# Substitutions in a minibinder against a peptidase S24/S26A/S26B/S26C domain-containing protein

The target was a peptidase S24/S26A/S26B/S26C domain-containing protein, or possibly one domain of it.

Target sequence: MQNAIAINQPIKTSQMLFGSDNINDFGNRVQSCRMEGDSMQPTIEPCEVVAFVDCGGRALTSGIYVYTMDAFGRPCLFIKRIEPLADGSLKIISDNHHYETFTLNTDELKDIKIHGRVVASLAVRRFV

Starting binder sequence: FSKETEEAIENQENLEINENGTVYIHDDHGGLLGSFPADASDFEAVPNQIKPNKDEKGKLVVLIKIRPKTPKIRKKIKKKMIKAIREYLASQ

Here is the predicted structure of the unmutated complex.
């Protein structure tokens, strides 16, 4: 059963399926995107659907975030673990250790747009 | 060259390109071996292999993993890789 039922009763259904997070309120706060690579393995597998909520364009707490960088004439979407540091910089972490961890200072933060904080991922099994 | 460097030149599996057409050559551990300008039309993108990174100057960039489109292009790229790696080593 997909999360379509949560549309009519988002808070109660979301709490039943995902605890206290408001991830099934599709009309208000929860957005989704597909995990396109393997950089967050094993935490998020490729092709999973990632649910995220508005975070005011900032990564104020440690967590997994969706952000974009403009390149190749378009926004490029990334899903990474982010740790905010005391000096205002962000430590960008891929849970797949094959990918490098790096830090963005406050000037480099102008080059990214943070779209939300990830609250769940859902495995999608396709039969085609 | 080291054994790792010779393997990188032969397999051409550790190539990434930025939006300005610079191709980066890495070893199996992610270390930079060199870079060279290239025509993006010589390459195909490896699906779902796009990542943020920092370039050799510390600038935040987006990299796409690539491979040469044809065997003829592989030979051309091999020559460019050898030249770029030699220039990089001389600059260290």
């Amino acid at each position: 059963m997909q999360n379509a039922i949560a549309i009519n009763q988002p808070i109660k259904t979301s709490q039943m399926l995902f605890g206290s997070d408001n991830i099934n309120d599709f009309g208000n706060r929860v957005q989704s995107c597909r995990m396109e690579g393997d950089s967050m393995q094993p935490t998020i597998e490729p092709c999973e659907v990632v649910a995220f909520v508005d975070c005011g364009g900032r990564a104020l707490t440690s967590g997994i975030y969706v952000y974009t960088m403009d390149a190749f004439g378009r926004p490029c979407l990334f899903i990474k673990r982010i740790e905010p540091l005391a000096d205002g910089s962000l430590k960008i972490i891929s849970d797949n250790h094959h990918y490098e961890t790096f830090t963005l200072n406050t000037d480099e933060l102008k080059d990214i747009k943070i779209h939300g904080r990830v609250v769940a991922s859902l495995a999608v099994r396709r039969f085609v | 060259f080291s054994k790792e460097t010779e393997e990188a030149i032969e397999n051409q599996e550790n190539l990434e390109i930025n939006e300005n057409g610079t191709v980066y050559i890495h070893d199996d551990h992610g270390g930079l071996l060199g870079s060279f300008p290239a025509d993006a039309s010589d390459f195909e993108a490896v699906p779902n292999q796009i990542k943020p990174n920092k370039d050799e100057k510390g600038k935040l960039v987006v990299l796409i993993k690539i491979r040469p489109k044809t065997p003829k292009i592989r030979k051309k790229i091999k020559k460019k890789m050898i030249k770029a790696i030699r220039e990089y080593l001389a600059s260290q």

All structures and binding effects described here were inferred by computation, not observed.

## Lysine 51 to glutamate

Binder Lys51, on strand 5, rested against target Tyr99. With glutamate there, affinity was predicted to increase, and the mutant became the template, the best design so far. Glu51 kept the Tyr99 contact and added a hydrogen bond to target Ser39 and a salt bridge to Lys80. Complementing that positive charge probably outweighed binder Ile50's loss of contact with target Phe78.

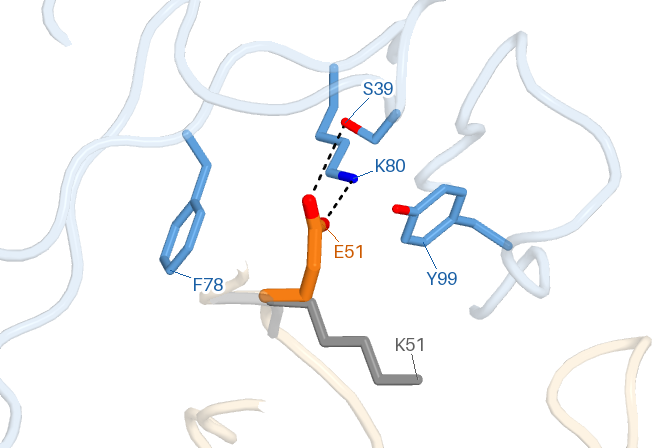
Lysine 51 (gray) to glutamate (orange), with target Ser39, Phe78, Lys80 and Tyr99 (blue). Here and below, any dashes link polar atoms that lie close in one sampled model; only those that persist from model to model count as bonds in the text.

## Valine 62 to isoleucine

On strand 6, binder Val62 touched target Met69, Ala71, Phe72 and Phe78. Against the template, isoleucine was predicted to make a poorer binder. Ile62 retained those partners and reached target Cys76, so lost contacts were no explanation; the extra methyl group may have crowded the site.

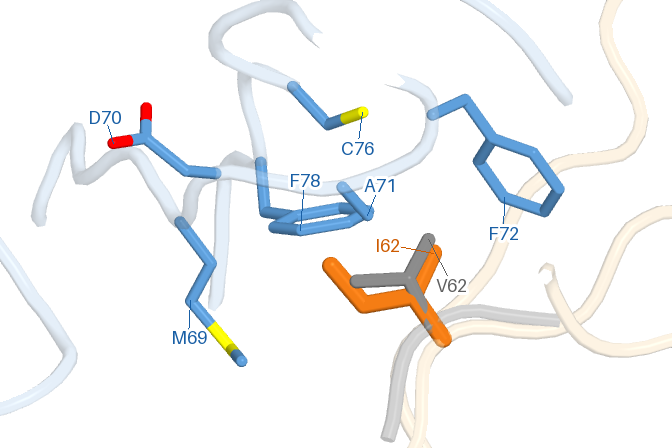
Valine 62 to isoleucine, with target Met69, Ala71, Phe72, Cys76 and Phe78.

## Glycine 31 to lysine

Binder Gly31, in a loop, grazed target Glu100. Following substitution with lysine, the modelled complex was about equally stable. Lys31 found no lasting partner, suggesting that a nearby opposite charge was not enough to produce a salt bridge.

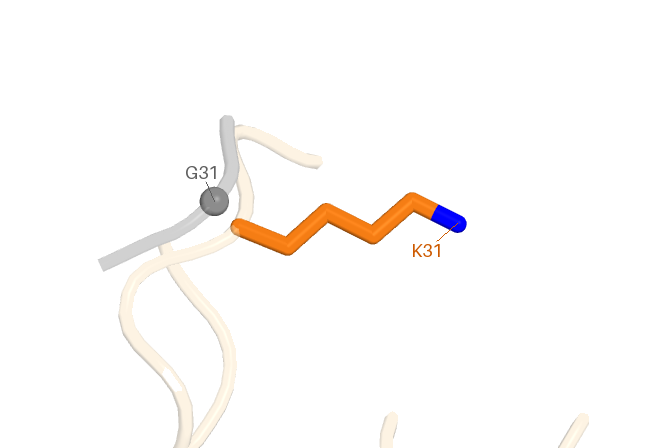
Glycine 31 to lysine, with the template superimposed on the mutant's pose.

## Proline 52 to leucine

Binder Pro52, on strand 5, nestled against target Phe78, Lys80 and Phe102. With leucine in its place, affinity was expected to fall sharply. The mutant could not be placed reliably on the target, perhaps because leucine fitted poorly where the compact ring had sat.

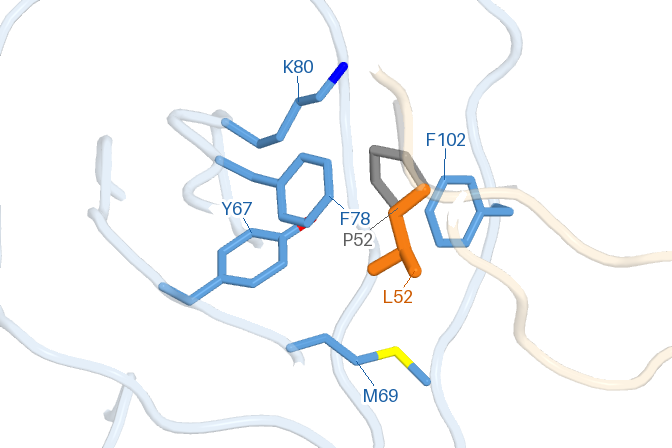
Proline 52 to leucine, with target Tyr67, Met69, Phe78, Lys80 and Phe102.

## Proline 52 to tryptophan

Tryptophan next replaced the same proline beside target Phe78, Lys80 and Phe102. Relative to the template, this was predicted to give a far poorer binder. Again no dependable binding geometry emerged. Both results suggested that proline's small size or backbone constraint mattered more than added hydrophobic surface.

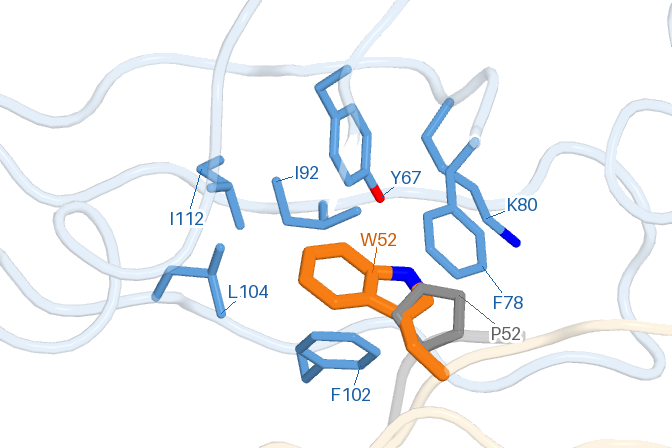
Proline 52 to tryptophan, with target residues including Phe78, Lys80 and Phe102.

## Isoleucine 64 to valine

Binder Ile64, on strand 6, lay against target Phe72. After it was shortened to valine, the computed stability of the complex hardly changed. Val64 still reached Phe72, so the missing methyl group appeared dispensable.

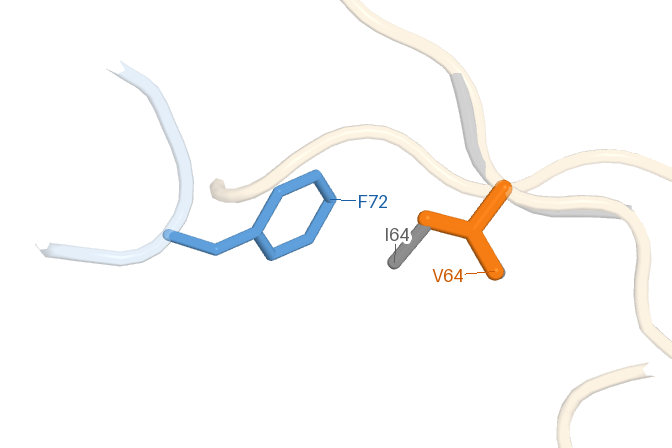
Isoleucine 64 to valine, with target Phe72.

## Glycine 31 to asparagine, glutamate 51 to tyrosine and isoleucine 64 to methionine

In the template, Gly31 brushed target Glu100, Glu51 engaged target Ser39, Lys80 and Tyr99, and Ile64 met target Phe72. With all three replaced, affinity was predicted to decrease. Asn31 had no steady partner, Tyr51 kept only Tyr99, and Met64 stayed on Phe72. Losing the glutamate's polar bonds was a plausible cause, although this mutant did not isolate it.

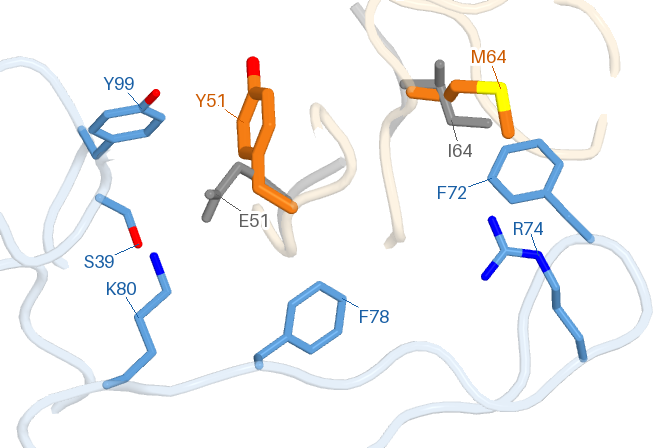
Glutamate 51 to tyrosine and isoleucine 64 to methionine, with target residues including Ser39, Phe72, Lys80 and Tyr99.

## Aspartate 28 to asparagine

The binder's loop residue Asp28 made only marginal contact with target His98. Against the template, asparagine was predicted to leave binding essentially unchanged. Asn28 formed a backbone hydrogen bond with His98, but neither this nor removing the charge brought evident benefit.

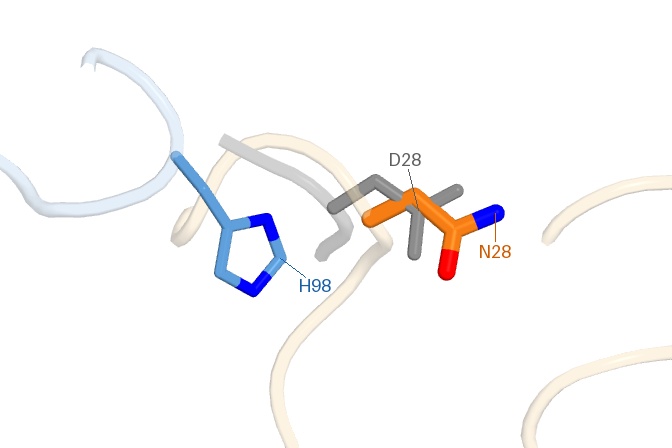
Aspartate 28 to asparagine, with target His98.

## Glutamate 51 to tryptophan, lysine 54 to leucine and leucine 60 to isoleucine

Binder Glu51 contacted target Ser39, Lys80 and Tyr99. Binder Lys54 touched target Phe102, hydrogen-bonded to the Thr103 backbone and formed a salt bridge with Glu108, while binder Leu60 sat against target Met69, Phe102 and Leu104. Following the three substitutions, the complex was predicted to be much less stable. Its geometry was too uncertain to assign contacts. Removing two salt bridges may have contributed, but the individual effects could not be separated.

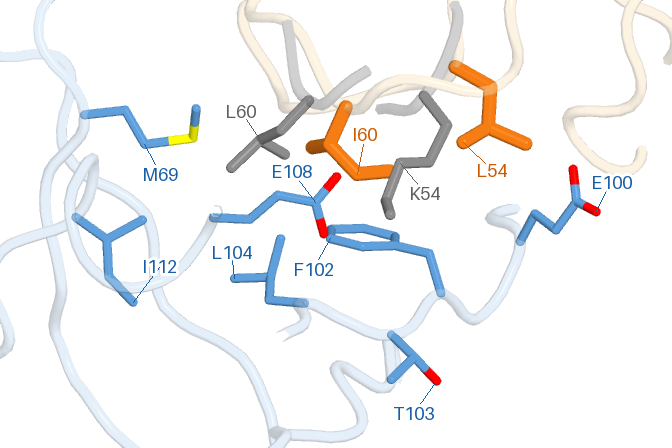
Leucine 60 to isoleucine and lysine 54 to leucine, with target residues including Met69, Phe102, Leu104 and Glu108.

## Glutamate 51 to tyrosine

Here only binder Glu51, the partner of target Ser39, Lys80 and Tyr99, was changed. With tyrosine, affinity was expected to drop steeply. Tyr51 leaned on Tyr99 and hydrogen-bonded to it, which apparently could not replace the bonds to Ser39 and Lys80. The contacts did not explain why the earlier triple mutant containing Tyr51 suffered less.

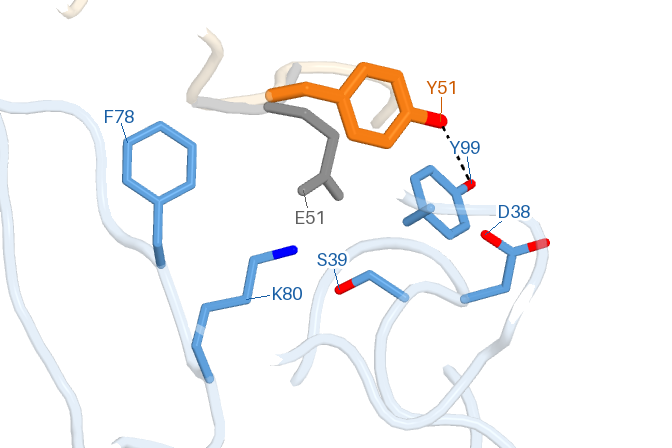
Glutamate 51 to tyrosine, with target Asp38, Ser39, Phe78, Lys80 and Tyr99.

## Lysine 59 to phenylalanine

Binder Lys59, on strand 6, made only glancing contact with target Glu108. Against the template, phenylalanine was predicted to yield a much poorer binder. No reliable arrangement of the complex was found. So slight a contact did not explain the loss, although the lysine's charge may have helped near the acidic Glu108.

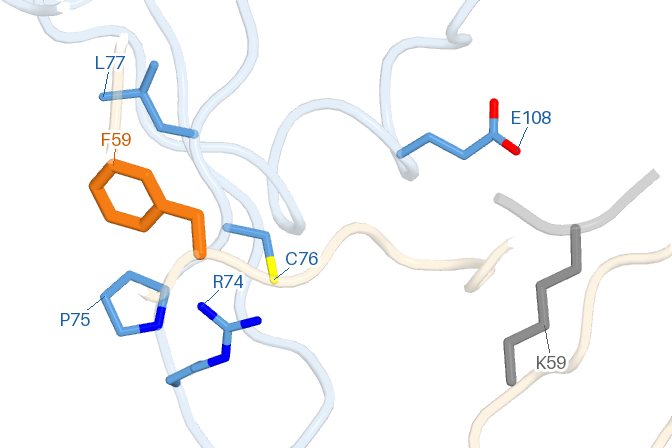
Lysine 59 to phenylalanine, superimposed on the template's pose, with target Arg74, Pro75, Cys76, Leu77 and Glu108.

## Glutamate 51 to serine

Serine then replaced binder Glu51 beside target Ser39, Lys80 and Tyr99. Following this substitution, the modelled complex was less stable. Ser51 lost all three partners and only skimmed target Phe78. Elsewhere, binder Asn48 gained a backbone hydrogen bond with target Gly37, and binder Ile50 regained Phe78. Like lysine and tyrosine, serine lacked the carboxylate that this site seemed to prefer.

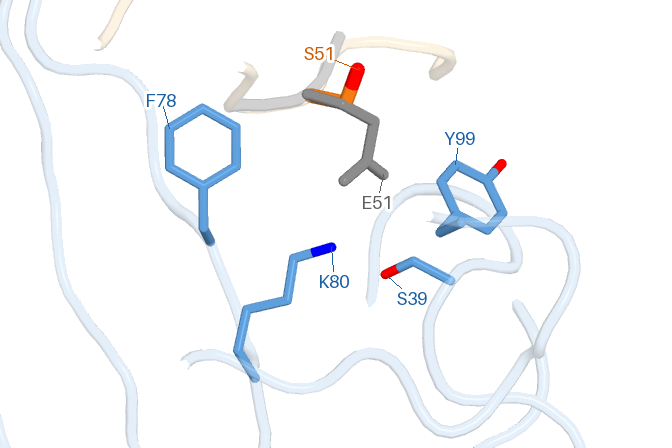
Glutamate 51 to serine, with target Ser39, Phe78, Lys80 and Tyr99.

## Glutamate 16 to tyrosine

Binder Glu16, on strand 1, had no persistent contact with the target. With tyrosine there, affinity was predicted to increase, and this mutant became the template. Tyr16 itself only grazed target Tyr99, but binder Gly30 gained a backbone-to-backbone hydrogen bond with target His98, and binder Leu60 reached target Glu108. The benefit may therefore have been indirect, arising from a small adjustment in how the binder sat.

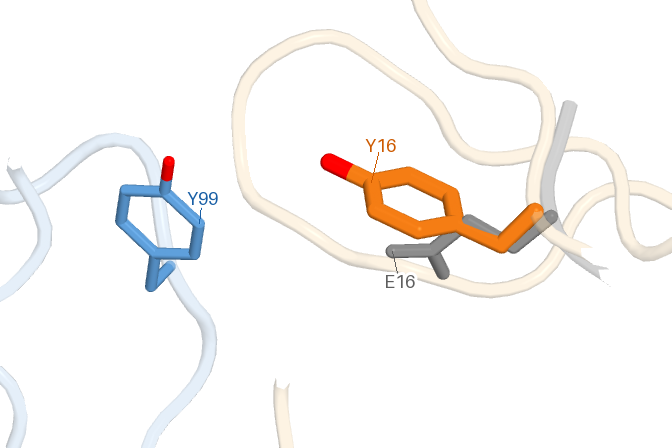
Glutamate 16 to tyrosine, with target Tyr99.

## Asparagine 53 to phenylalanine, leucine 63 to glycine and isoleucine 64 to glutamine

In the template, Asn53 on strand 5 brushed target Phe102; on strand 6, Leu63 had no regular target partner and Ile64 lay against target Phe72. The triple mutant was predicted to be a better binder and was carried forward as the template. Phe53 still only brushed Phe102, Gly63 remained unengaged, and Gln64 kept Phe72. Binder Ile50 regained target Phe78, whereas binder Glu51, Leu60 and Val62 lost their links to target Ser39, Glu108 and Phe72, respectively. These contacts did not explain the gain, and no single substitution could be credited.

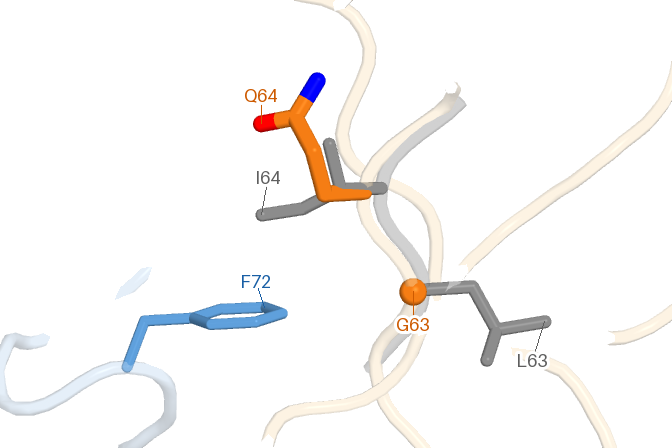
Isoleucine 64 to glutamine and leucine 63 to glycine, with target Phe72.

## Leucine 60 to aspartate

Binder Leu60, on strand 6, occupied a hydrophobic patch formed by target Met69, Phe102 and Leu104. Following substitution with aspartate, the computed complex was far less stable. Asp60 lost all three contacts and lay against target Glu108. Binder Ile50 also lost target Cys76, while binder Gly31 gained a backbone hydrogen bond to target Glu100. Lost hydrophobic packing and repulsion between Asp60 and Glu108 probably both contributed.

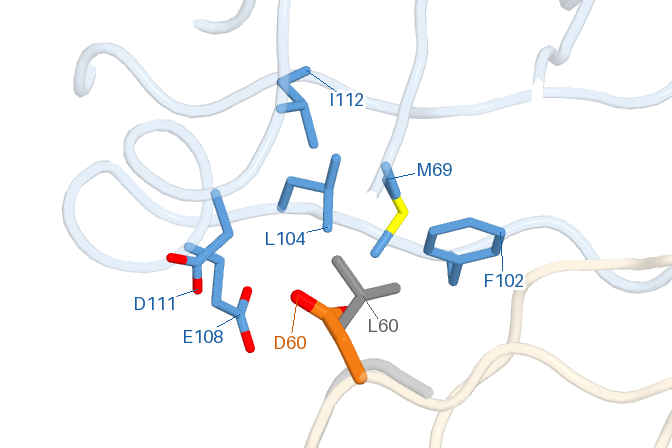
Leucine 60 to aspartate, with target residues including Met69, Phe102, Leu104 and Glu108.

## Aspartate 28 to glutamine, glycine 30 to leucine and glycine 31 to asparagine

In this binder loop, Asp28 lightly touched target His97 and His98, Gly30 shared a backbone hydrogen bond with His98, and Gly31 skimmed target Glu100. With all three replaced, affinity was expected to decrease greatly. Leu30 rested on target Tyr99 without the backbone bond, while Gln28 and Asn31 only grazed His98 and Glu100, respectively. Since other single substitutions at 28 and 31 had been neutral, losing the flexible Gly30 was a likely cause, though it was not tested alone.

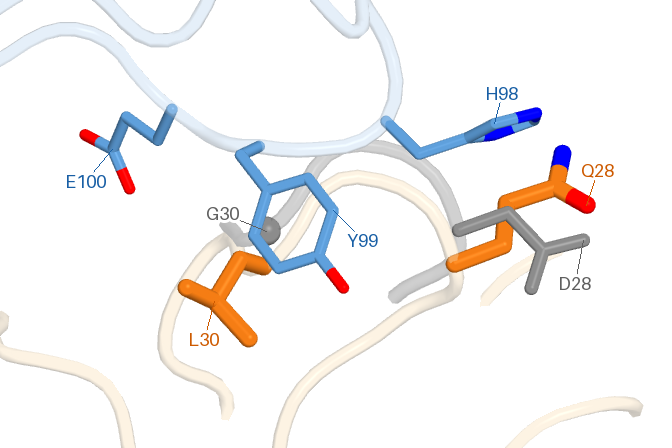
Glycine 30 to leucine and aspartate 28 to glutamine, with target His98, Tyr99 and Glu100.

## Glutamate 19 to aspartate

Binder Glu19, in a loop, lay against target Ala71 and Phe72 and hydrogen-bonded to the Phe72 backbone. The aspartate mutant was predicted to bind about as well as the template. Asp19 preserved these interactions, although binder Ile50 lost target Cys76. The shorter acidic side chain apparently sufficed.

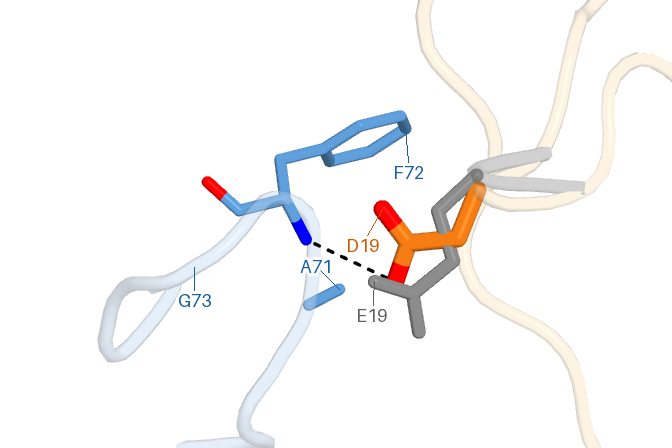
Glutamate 19 to aspartate, with target Ala71, Phe72 and Gly73.

## Histidine 29 to lysine

The backbone of binder His29, in a loop, hydrogen-bonded to that of target Glu100. Following substitution with lysine, the modelled complex was about equally stable. Lys29 kept the same bond, presumably because it did not depend on the side chain.

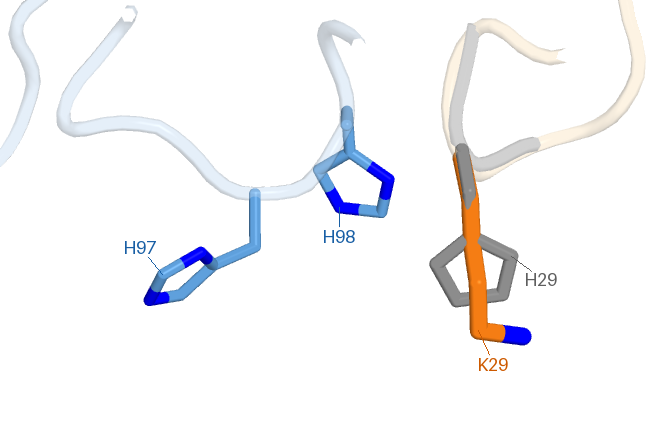
Histidine 29 to lysine, with target His97 and His98.

## The final design and the target's preferences

The best design carried five substitutions: glutamate 16 to tyrosine, lysine 51 to glutamate, asparagine 53 to phenylalanine, leucine 63 to glycine and isoleucine 64 to glutamine. It was predicted to bind far better than the starting binder, and its interface was modelled with confidence.

Final binder sequence: FSKETEEAIENQENLYINENGTVYIHDDHGGLLGSFPADASDFEAVPNQIEPFKDEKGKLVVGQKIRPKTPKIRKKIKKKMIKAIREYLASQ

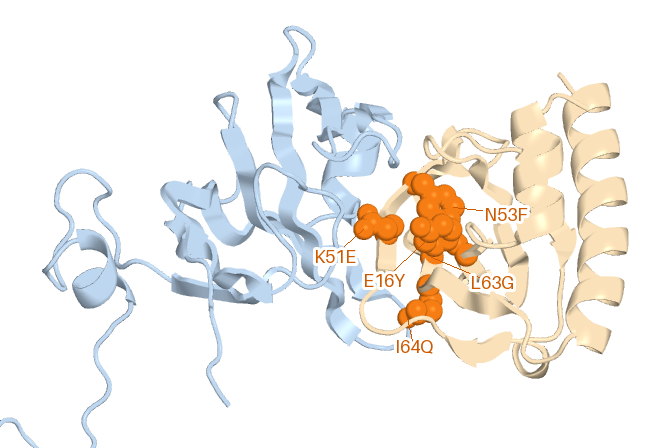
The final complex, with the target in pale blue, the binder in pale orange and the side chains that differ from the start as orange spheres.

The predictions favored an interface carried by binder strands 5 and 6. Its core consisted of modestly sized nonpolar side chains: Ile50 against target Cys76 and Phe78, Pro52 against target Phe78, Lys80 and Phe102, Leu60 against target Met69, Phe102 and Leu104, and Val62 against target Met69, Ala71 and Phe78. Beside this core, they favored glutamate at binder position 51, paired with target Lys80. Binder Lys54 similarly complemented target Glu108, although it was never changed alone.

At the periphery, the predictions favored tyrosine at binder position 16 and probably glycine at 30, in a loop whose backbone bonded to target His98 and Glu100. Near target Phe72, binder position 19 accepted either acidic residue, and position 64 kept its contact with varied side chains. The predictions argued against enlarging binder Pro52 or Val62, removing the carboxylate at 51, placing an acid at 60, or exchanging Lys59 for phenylalanine.